Client: A tryptophan lies on a strand of my target, a putative thymidylate synthase from Stappiaceae, and my 92-residue minibinder is modelled against it.

Target: MLEISTPATLLDMAELGGGKTRVHWAILREMRDGGKTWAFRNEGELIGIAGLYPITGDAWEAWFNLKPEMGGHLDQMFRAIRLTLQSGDYPEIIVICTSRAGKIMARRMGFSFAETCDAGEIWKWVKSSEAVAATRQQPSQKRTRKSNSAAV

Starting binder: MLEELLKKLKKAEKSNKTNKVSSVFGRVEFSAFKEGGKIYLEAFILNSEDPEADRFTSEINKDFLEGLVKNYNKFIEQLIKVAIDTIEAFMN

Predicted structure:
């Protein structure tokens, strides 16, 4: 079962942050300390980290670093992320997608393609409760989604 | 891009130029220095309760640059940018 904790610990960031250098560690600390972070575990094993970091305006940038073992838990992860983004105070979120897998995941989490940039494709999630609520306005399914017992 | 950047790194390591380079990501300040023919990038966490414990140094070498290019994203873009600017400043 996918277990979710927040914030990700400094050790979680160090283990899955992707960098091997001390200077990269300073960035990972800032991503944790200056933003919102989550860690994903299965049976006590860390299998992913993710977060949101504030950028200019009212926007946040999403980032992920997931191990291949997350592949068996993607549905649980997507539901938890969608609930977290909708329940939080994040009026606009972007993510930069550099791979086909990243774009598929972004779409599953409710992001839509916005534009291309030098780093890849910018995908956006906008908290529009009417548009999102209208898409998800199904009484039984909405209550089923709410039954997710993952913390935070 | 990596091969070209590695050529520039070799030139920068041989140069006796040590122009000042600094950059900021959130509360992290970057600066560069040369020591023993090697180029280092240093990160300092602003407003830290323990500034000496929150200072990190890395050599800008092949492994460093490969790691940045392989794992490119927006947050690492600042580190890539300051690394490139450092190499160019020290080679000229």
């Amino acid at each position: 079962m996918l277990e979710i904790s927040t914030p990700a610990t400094l050790l979680d960031m160090a283990e899955l942050g992707g960098g091997k250098t001390r200077v990269h560690w300073a960035i990972l600390r800032e991503m944790r300390d200056g933003g919102k972070t989550w860690a994903f575990r299965n049976e006590g094993e860390l299998i992913g980290i993710a977060g949101l970091y504030p950028i200019t305006g009212d926007a946040w940038e999403a980032w992920f670093n997931l191990k291949p073992e997350m592949g068996g838990h993607l549905d649980q992860m997507f539901r938890a992320i969608r609930l977290t983004l909708q329940s939080g105070d994040y009026p606009e979120i972007i993510v930069i997608c550099t791979s086909r897998a990243g774009k598929i995941m972004a779409r599953r989490m409710g992001f839509s393609f916005a534009e291309t940039c030098d780093a890849g494709e910018i995908w956006k999630w906008v908290k529009s409760s009417e548009a999102v609520a209208a898409t998800r306005q199904q009484p039984s399914q909405k209550r089923t989604r709410k039954s997710n017992s993952a913390a935070v | 891009m990596l091969e070209e950047l590695l050529k520039k790194l070799k030139k920068a390591e041989k140069s006796n130029k040590t122009n000042k380079v600094s950059s900021v990501f959130g509360r992290v300040e970057f600066s560069a220095f040369k020591e023993g023919g090697k180029i280092y990038l240093e990160a300092f966490i602003l407003n830290s309760e323990d500034p000496e414990a929150d200072r990190f140094t890395s050599e800008i070498n092949k492994d460093f640059l490969e790691g940045l290019v392989k794992n490119y994203n927006k947050f690492i873009e600042q580190l890539i940018k300051v690394a490139i600017d450092t190499i160019e400043a020290f080679m000229n």

What surrounds that tryptophan?

Consultant: The target's Trp63 belongs to a largely hydrophobic surface with Tyr53 and the helical residues Val23, Ile27 and Met31, bordered by charged Arg29, Glu30 and Glu61. The binder covers it with both strands and helices. Every structure and outcome here is a computed prediction, untested by experiment.

Client: Call the best design so far the reference. How does a mutant with R27I, I45V and T57K compare?

Consultant: The binder's loop residue Arg27 forms a salt bridge with target Glu30, while its strand residues Ile45 and Thr57 only graze the target. Together the edits are predicted to impair binding severely, and no reliable pose emerges. Losing the charge pair may contribute, but its effect isn't isolated.

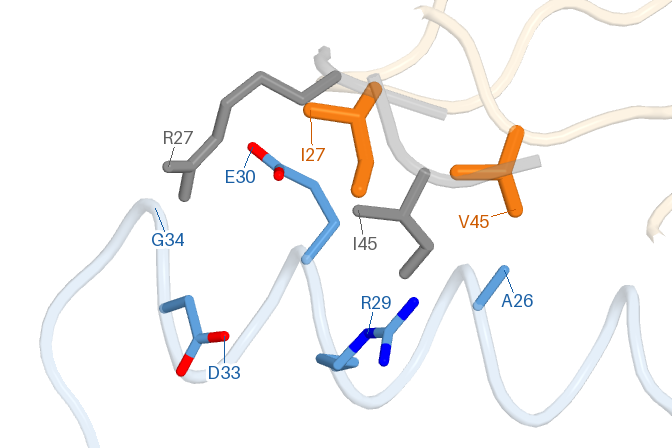
R27I and I45V near target Arg29 and Glu30, with old side chains gray, new ones orange and target residues blue. Each close-up shows one of several predicted models, with close polar atoms joined by dashes; the text goes by what most predictions agree on, which may be fewer bonds.

Client: What about I45F with S58Y?

Consultant: Binder Ile45 brushes target Arg29. Ser58, on the binder's fourth strand, rests on target Val23 and hydrogen-bonds to the backbone there and at Arg22. This pair is predicted to impair binding greatly, leaving the binder's placement uncertain. Tyrosine may be too bulky for such a close approach.

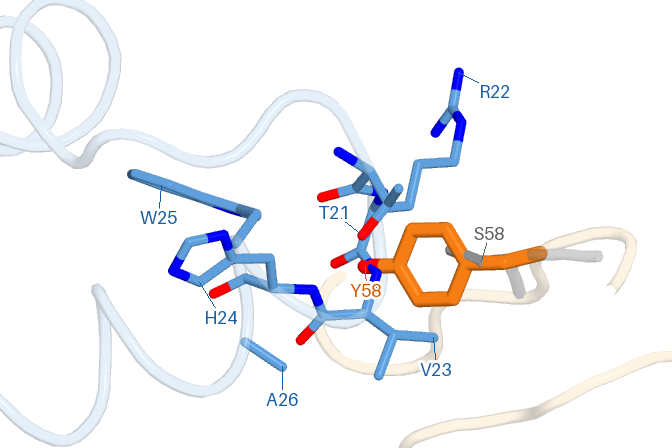
S58Y, overlaid on the reference pose, beside target Arg22 and Val23.

Client: And K74W alone?

Consultant: Lys74, in the binder's second helix, makes a salt bridge with target Glu61. Tryptophan there is predicted to impair binding. Its contacts can't be assigned reliably, but a neutral ring presumably cannot replace lysine's attraction to the carboxylate.

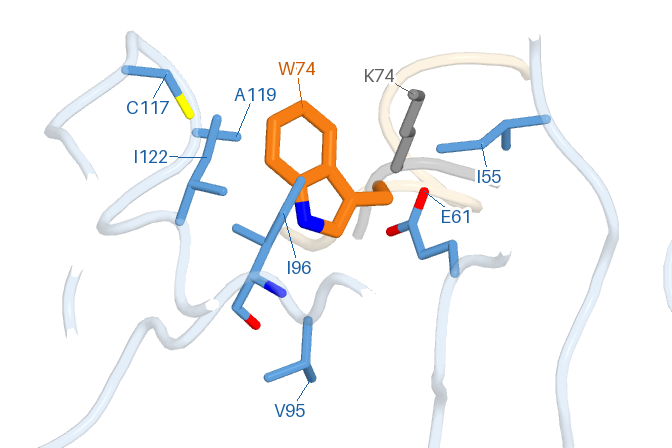
K74W, overlaid on the reference pose, near target Ile55, Glu61 and Ile96.

Client: How do R27Q and F56R fare?

Consultant: Binder Arg27 pairs with target Glu30, and Phe56, on the binder's fourth strand, lies against target Arg22 and Ala26. The mutant is predicted to impair binding and has no dependable pose. It removes a positive charge near a glutamate and adds one near an arginine; either could be unfavorable.

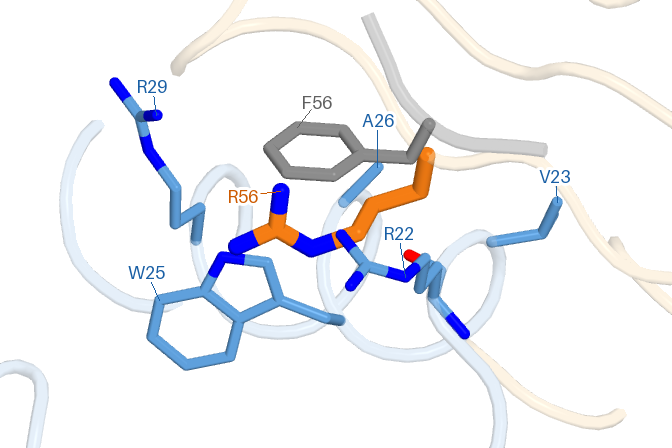
F56R, overlaid on the reference pose, near target Arg22, Ala26 and Arg29.

Client: Suppose G26D, S58I and K74W come together.

Consultant: The binder's loop residue Gly26 skims target Glu30 and Tyr53, while its Ser58 and Lys74 make the polar contacts already described. The combination is predicted to impair binding sharply, with no trustworthy pose. It does worse than K74W alone, perhaps because aspartate repels target Glu30 or isoleucine lacks serine's hydroxyl.

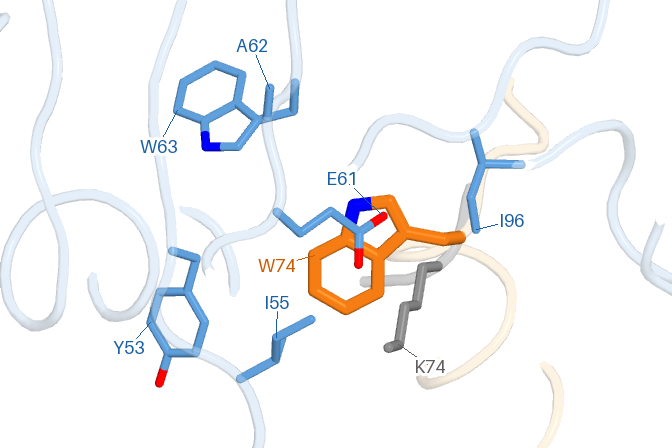
K74W, overlaid on the reference pose, near target Tyr53, Glu61 and Trp63.

Client: What does E77S do?

Consultant: Glu77 sits in a binder loop with no lasting target contact. Serine is predicted to improve binding greatly. It hydrogen-bonds to target Glu61 through both backbone and side chain, and binder Phe64 and Phe75 gain contact with target His24, though Phe75 leaves target Trp63. Removing a negative charge probably lets the loop approach Glu61. This mutant becomes the reference.

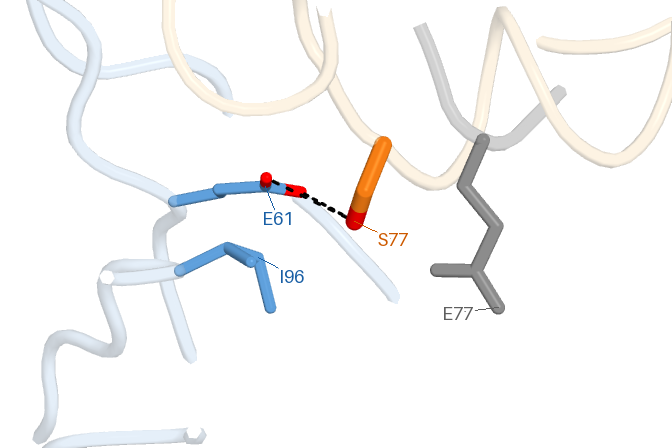
E77S near target Glu61 and Ile96, with the earlier binder overlaid on the new pose.

Client: And E49K with L79F?

Consultant: The binder's loop residue Glu49 has no steady partner, and Leu79, in its third helix, now touches target Ile27 and Tyr53. These edits are predicted to improve binding. Phe79 keeps those contacts and adds target Glu30 and Met31, while Lys49 stays unengaged. The ring's wider reach is a plausible cause, although the charge reversal could matter too. Both edits carry forward.

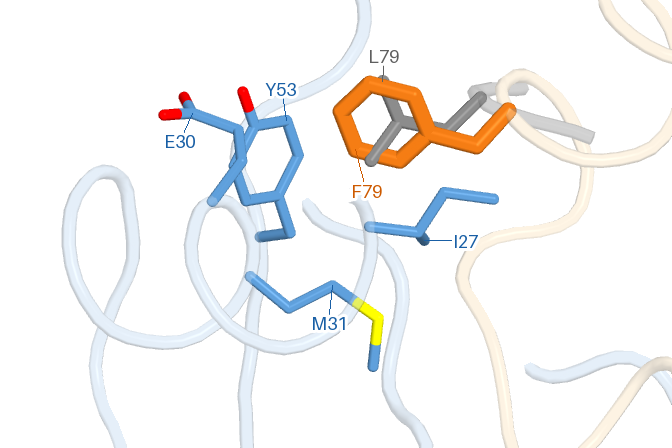
L79F among target Ile27, Glu30, Met31 and Tyr53.

Client: What happens with S58G, N73Y and F75I?

Consultant: Binder Ser58 holds the target's backbone. In the binder's second helix, Asn73 makes only glancing contacts, whereas Phe75 nestles among target Gly18, His24, Ile27, Leu28 and Met31. The set is predicted to impair binding heavily. The binder shifts, and although its Tyr73 gains packing and a backbone hydrogen bond with target Phe64, its Gly58 and Ile75 disengage. Those losses likely outweigh the gain.

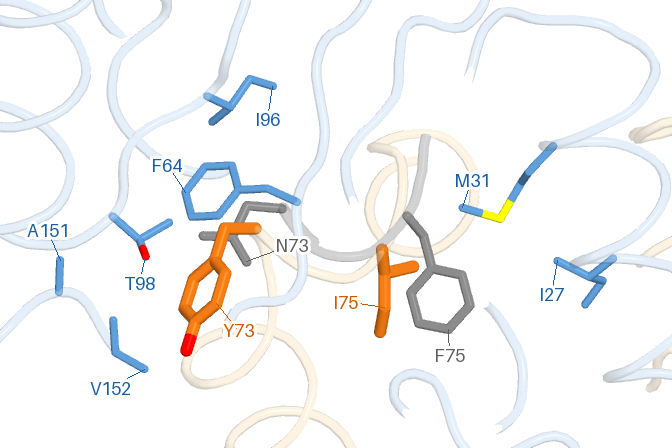
F75I and N73Y with target Ile27, Met31, Phe64 and Ile96.

Client: How about A43S, L68E and S77I?

Consultant: The binder's strand residue Ala43 touches target Val23, its helical Leu68 grazes target His24, and its Ser77 bonds to target Glu61. Changing all three is predicted to impair binding severely, and no clear pose remains. Isoleucine's lack of a hydroxyl, or added polarity at the other two positions, could be responsible.

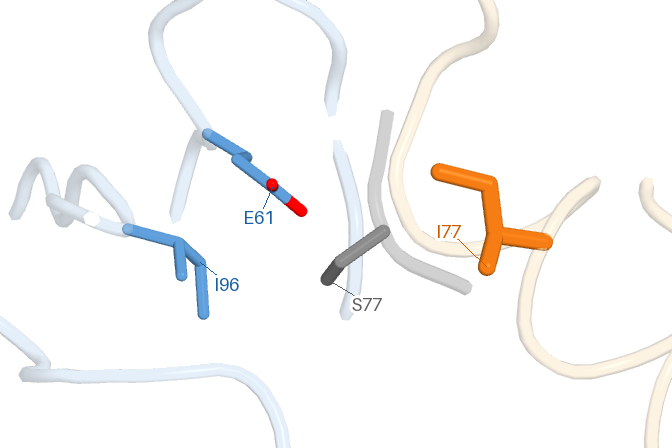
S77I, overlaid on the reference pose, beside target Glu61 and Ile96.

Client: What of K70E, N71M and F79L?

Consultant: Lys70 and Asn71, in the binder's second helix, have no consistent target contact, while its Phe79 spans target Ile27, Glu30, Met31 and Tyr53. This mutant is predicted to improve binding. Met71 settles against target His24, Ile27 and Leu28, and binder Phe64 and Leu68 gain backbone hydrogen bonds to that histidine. Glu70 stays free, and the restored Leu79 keeps target Ile27 and Glu30. Methionine's hydrophobic packing may explain the gain, though no mutant isolates it. All three edits enter the reference.

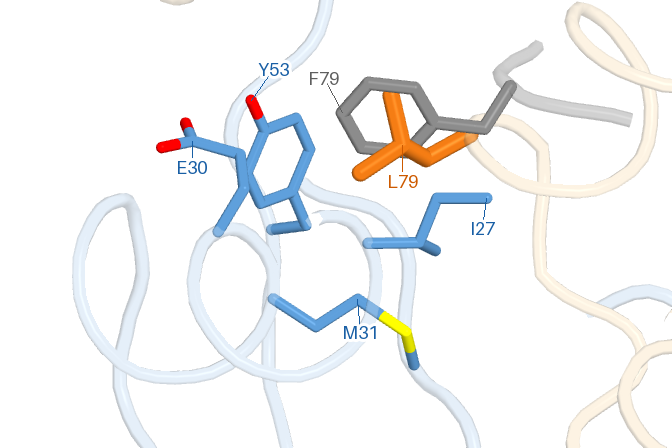
F79L beside target Ile27, Glu30, Met31 and Tyr53.

Client: And F75P?

Consultant: Binder Phe75 now occupies a pocket lined by target Gly17, Leu28, Met31, Ile49, Trp63 and Asn65. Proline is predicted to impair binding drastically. It only brushes target Trp63 and Phe64, so it probably leaves the pocket unfilled, and it may also distort the helix.

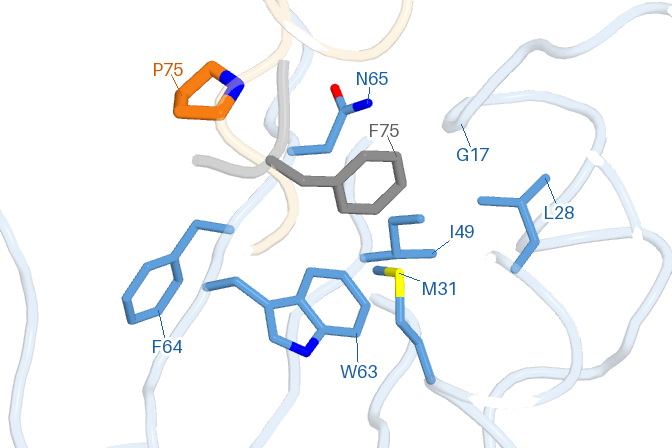
F75P among target Leu28, Met31, Ile49 and Trp63.

Client: What do S58Q, M71Q and F75L give?

Consultant: Binder Ser58 now hydrogen-bonds to target Thr21 and the Val23 backbone, while the binder's Met71 and Phe75 both meet target Leu28. The edits are predicted to impair binding greatly. In a shifted pose, Gln58 keeps Thr21 but loses the backbone bond, Gln71 scarcely reaches the target, and Leu75 has no stable contact. Several anchors seem to weaken at once.

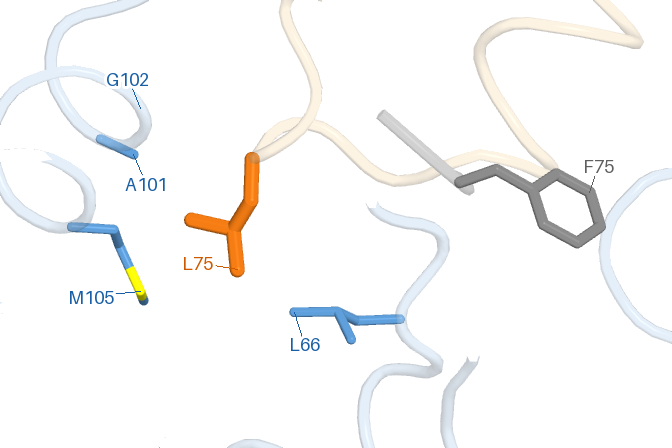
F75L with target Leu66, Ala101 and Met105, the earlier binder overlaid on the new pose.

Client: How does F64Y compare?

Consultant: The binder's own Phe64, in its second helix, lies against target Thr21, Val23 and His24. Adding a hydroxyl is predicted to impair binding strongly. Tyr64 loses Thr21 but keeps the rest, including the backbone hydrogen bond. The hydroxyl may fit poorly, but these modest contact changes don't explain so large an effect.

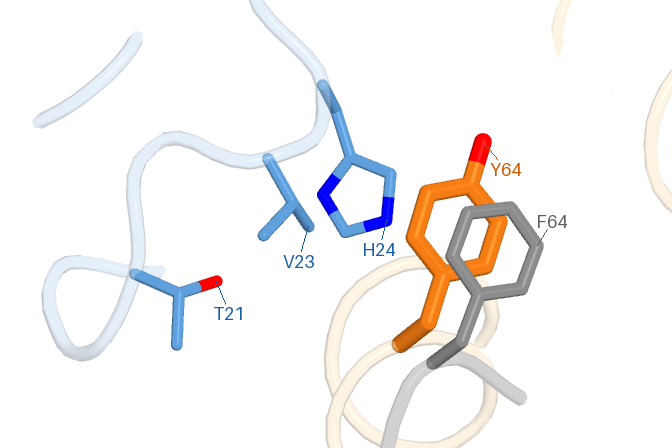
F64Y beside target Thr21, Val23 and His24.

Client: And F25Y?

Consultant: Phe25, on the binder's first strand, rests on target Tyr53 and Ile55. Predicted binding is essentially unchanged. Tyr25 keeps both contacts and adds a hydrogen bond to target Glu61, which may only repay the cost of taking those polar groups out of water. The reference keeps phenylalanine.

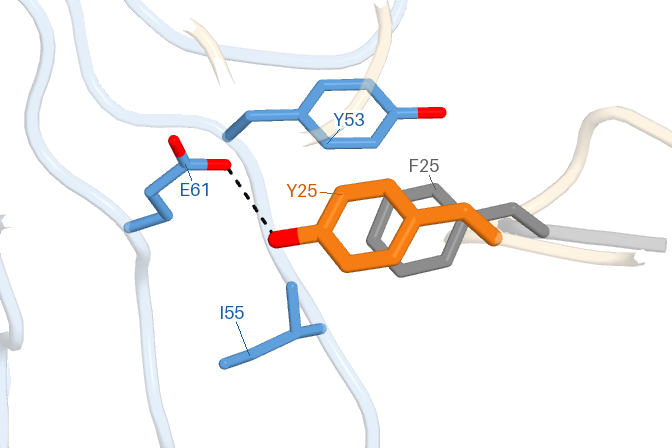
F25Y near target Tyr53, Ile55 and Glu61.

Client: What about M71N with K74S?

Consultant: Binder Met71 covers target His24, Ile27 and Leu28, while binder Lys74 now merely skirts the target, without its original salt bridge. The pair is predicted to impair binding sharply. Asn71 only grazes target Gly17 and Gly18, and Ser74 remains peripheral. Losing methionine's packing is the likelier cause, though the lysine's charge may count too.

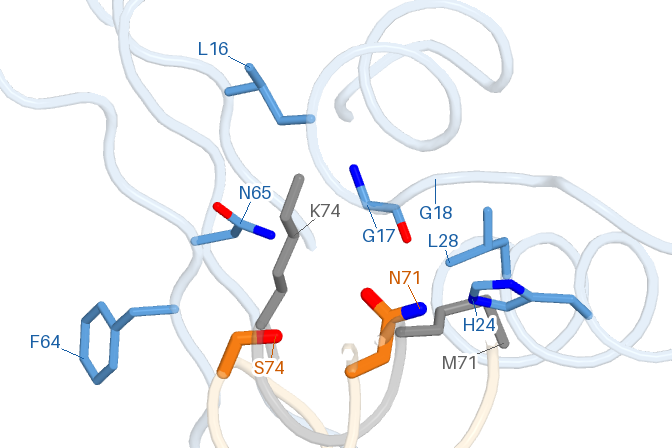
M71N and K74S near target Gly17, His24, Leu28 and Asn65.

Client: And F25D, V28F and F75L?

Consultant: Binder Phe25 touches target Tyr53 and Ile55, binder Val28 meets target Glu30 from the second strand, and binder Phe75 fills its pocket. This mutant is predicted to impair binding. Asp25 hardly reaches Tyr53, and Leu75 retains only target Gly17, Met31 and Trp63. Phe28 spreads onto target Ala26 and Ile27, perhaps partly offsetting the lost aromatic packing.

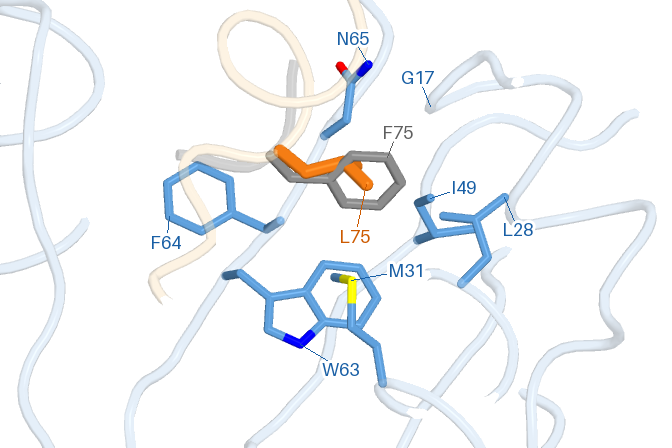
F75L among target Gly17, Met31 and Trp63.

Client: Which design comes out best overall?

Consultant: The reference carrying E49K, K70E, N71M and E77S, with leucine back at position 79. Relative to the start, these edits are predicted to improve binding greatly, and the interface is modelled with confidence.

Final binder: MLEELLKKLKKAEKSNKTNKVSSVFGRVEFSAFKEGGKIYLEAFILNSKDPEADRFTSEINKDFLEGLVEMYNKFISQLIKVAIDTIEAFMN

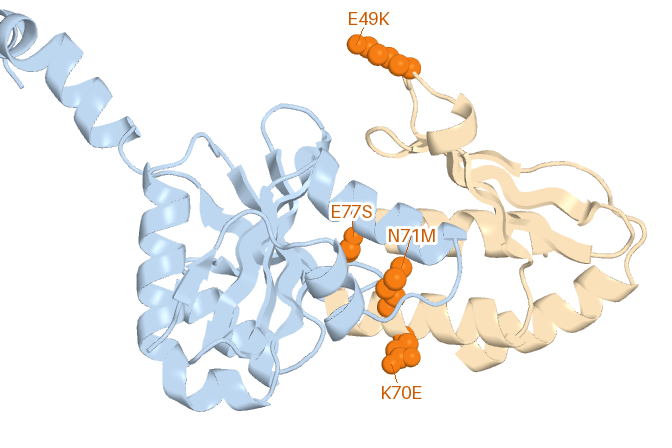
The final complex, with the target pale blue, the binder pale orange and side chains that differ from the start as orange spheres.

Client: So what does this target want from a binder?

Consultant: The predictions favor hydrophobic cover from the target's Val23 to Met31 and onto the neighboring strands. On the binder, that means phenylalanine at 75 for the pocket by target Trp63, methionine at 71 and phenylalanine at 64 around target His24, an aromatic ring at 25 and 56, and leucine or phenylalanine at 79.

Around that core, they favor a small serine at binder position 58 to reach the target's backbone, and arginine at 27 opposite target Glu30. Serine is also preferred at 77, although in the final model the backbone of binder Gln78 bonds to target Glu61 instead, so shedding the negative charge may matter more than any particular hydrogen bond.

They disfavor glutamate at binder position 77, proline at 75, tyrosine at 64 and, in the starting design, tryptophan at 74. Less certainly, because those edits come in groups, they also disfavor replacing the serine at 58, polar amides at 71 and smaller aliphatic side chains at 75.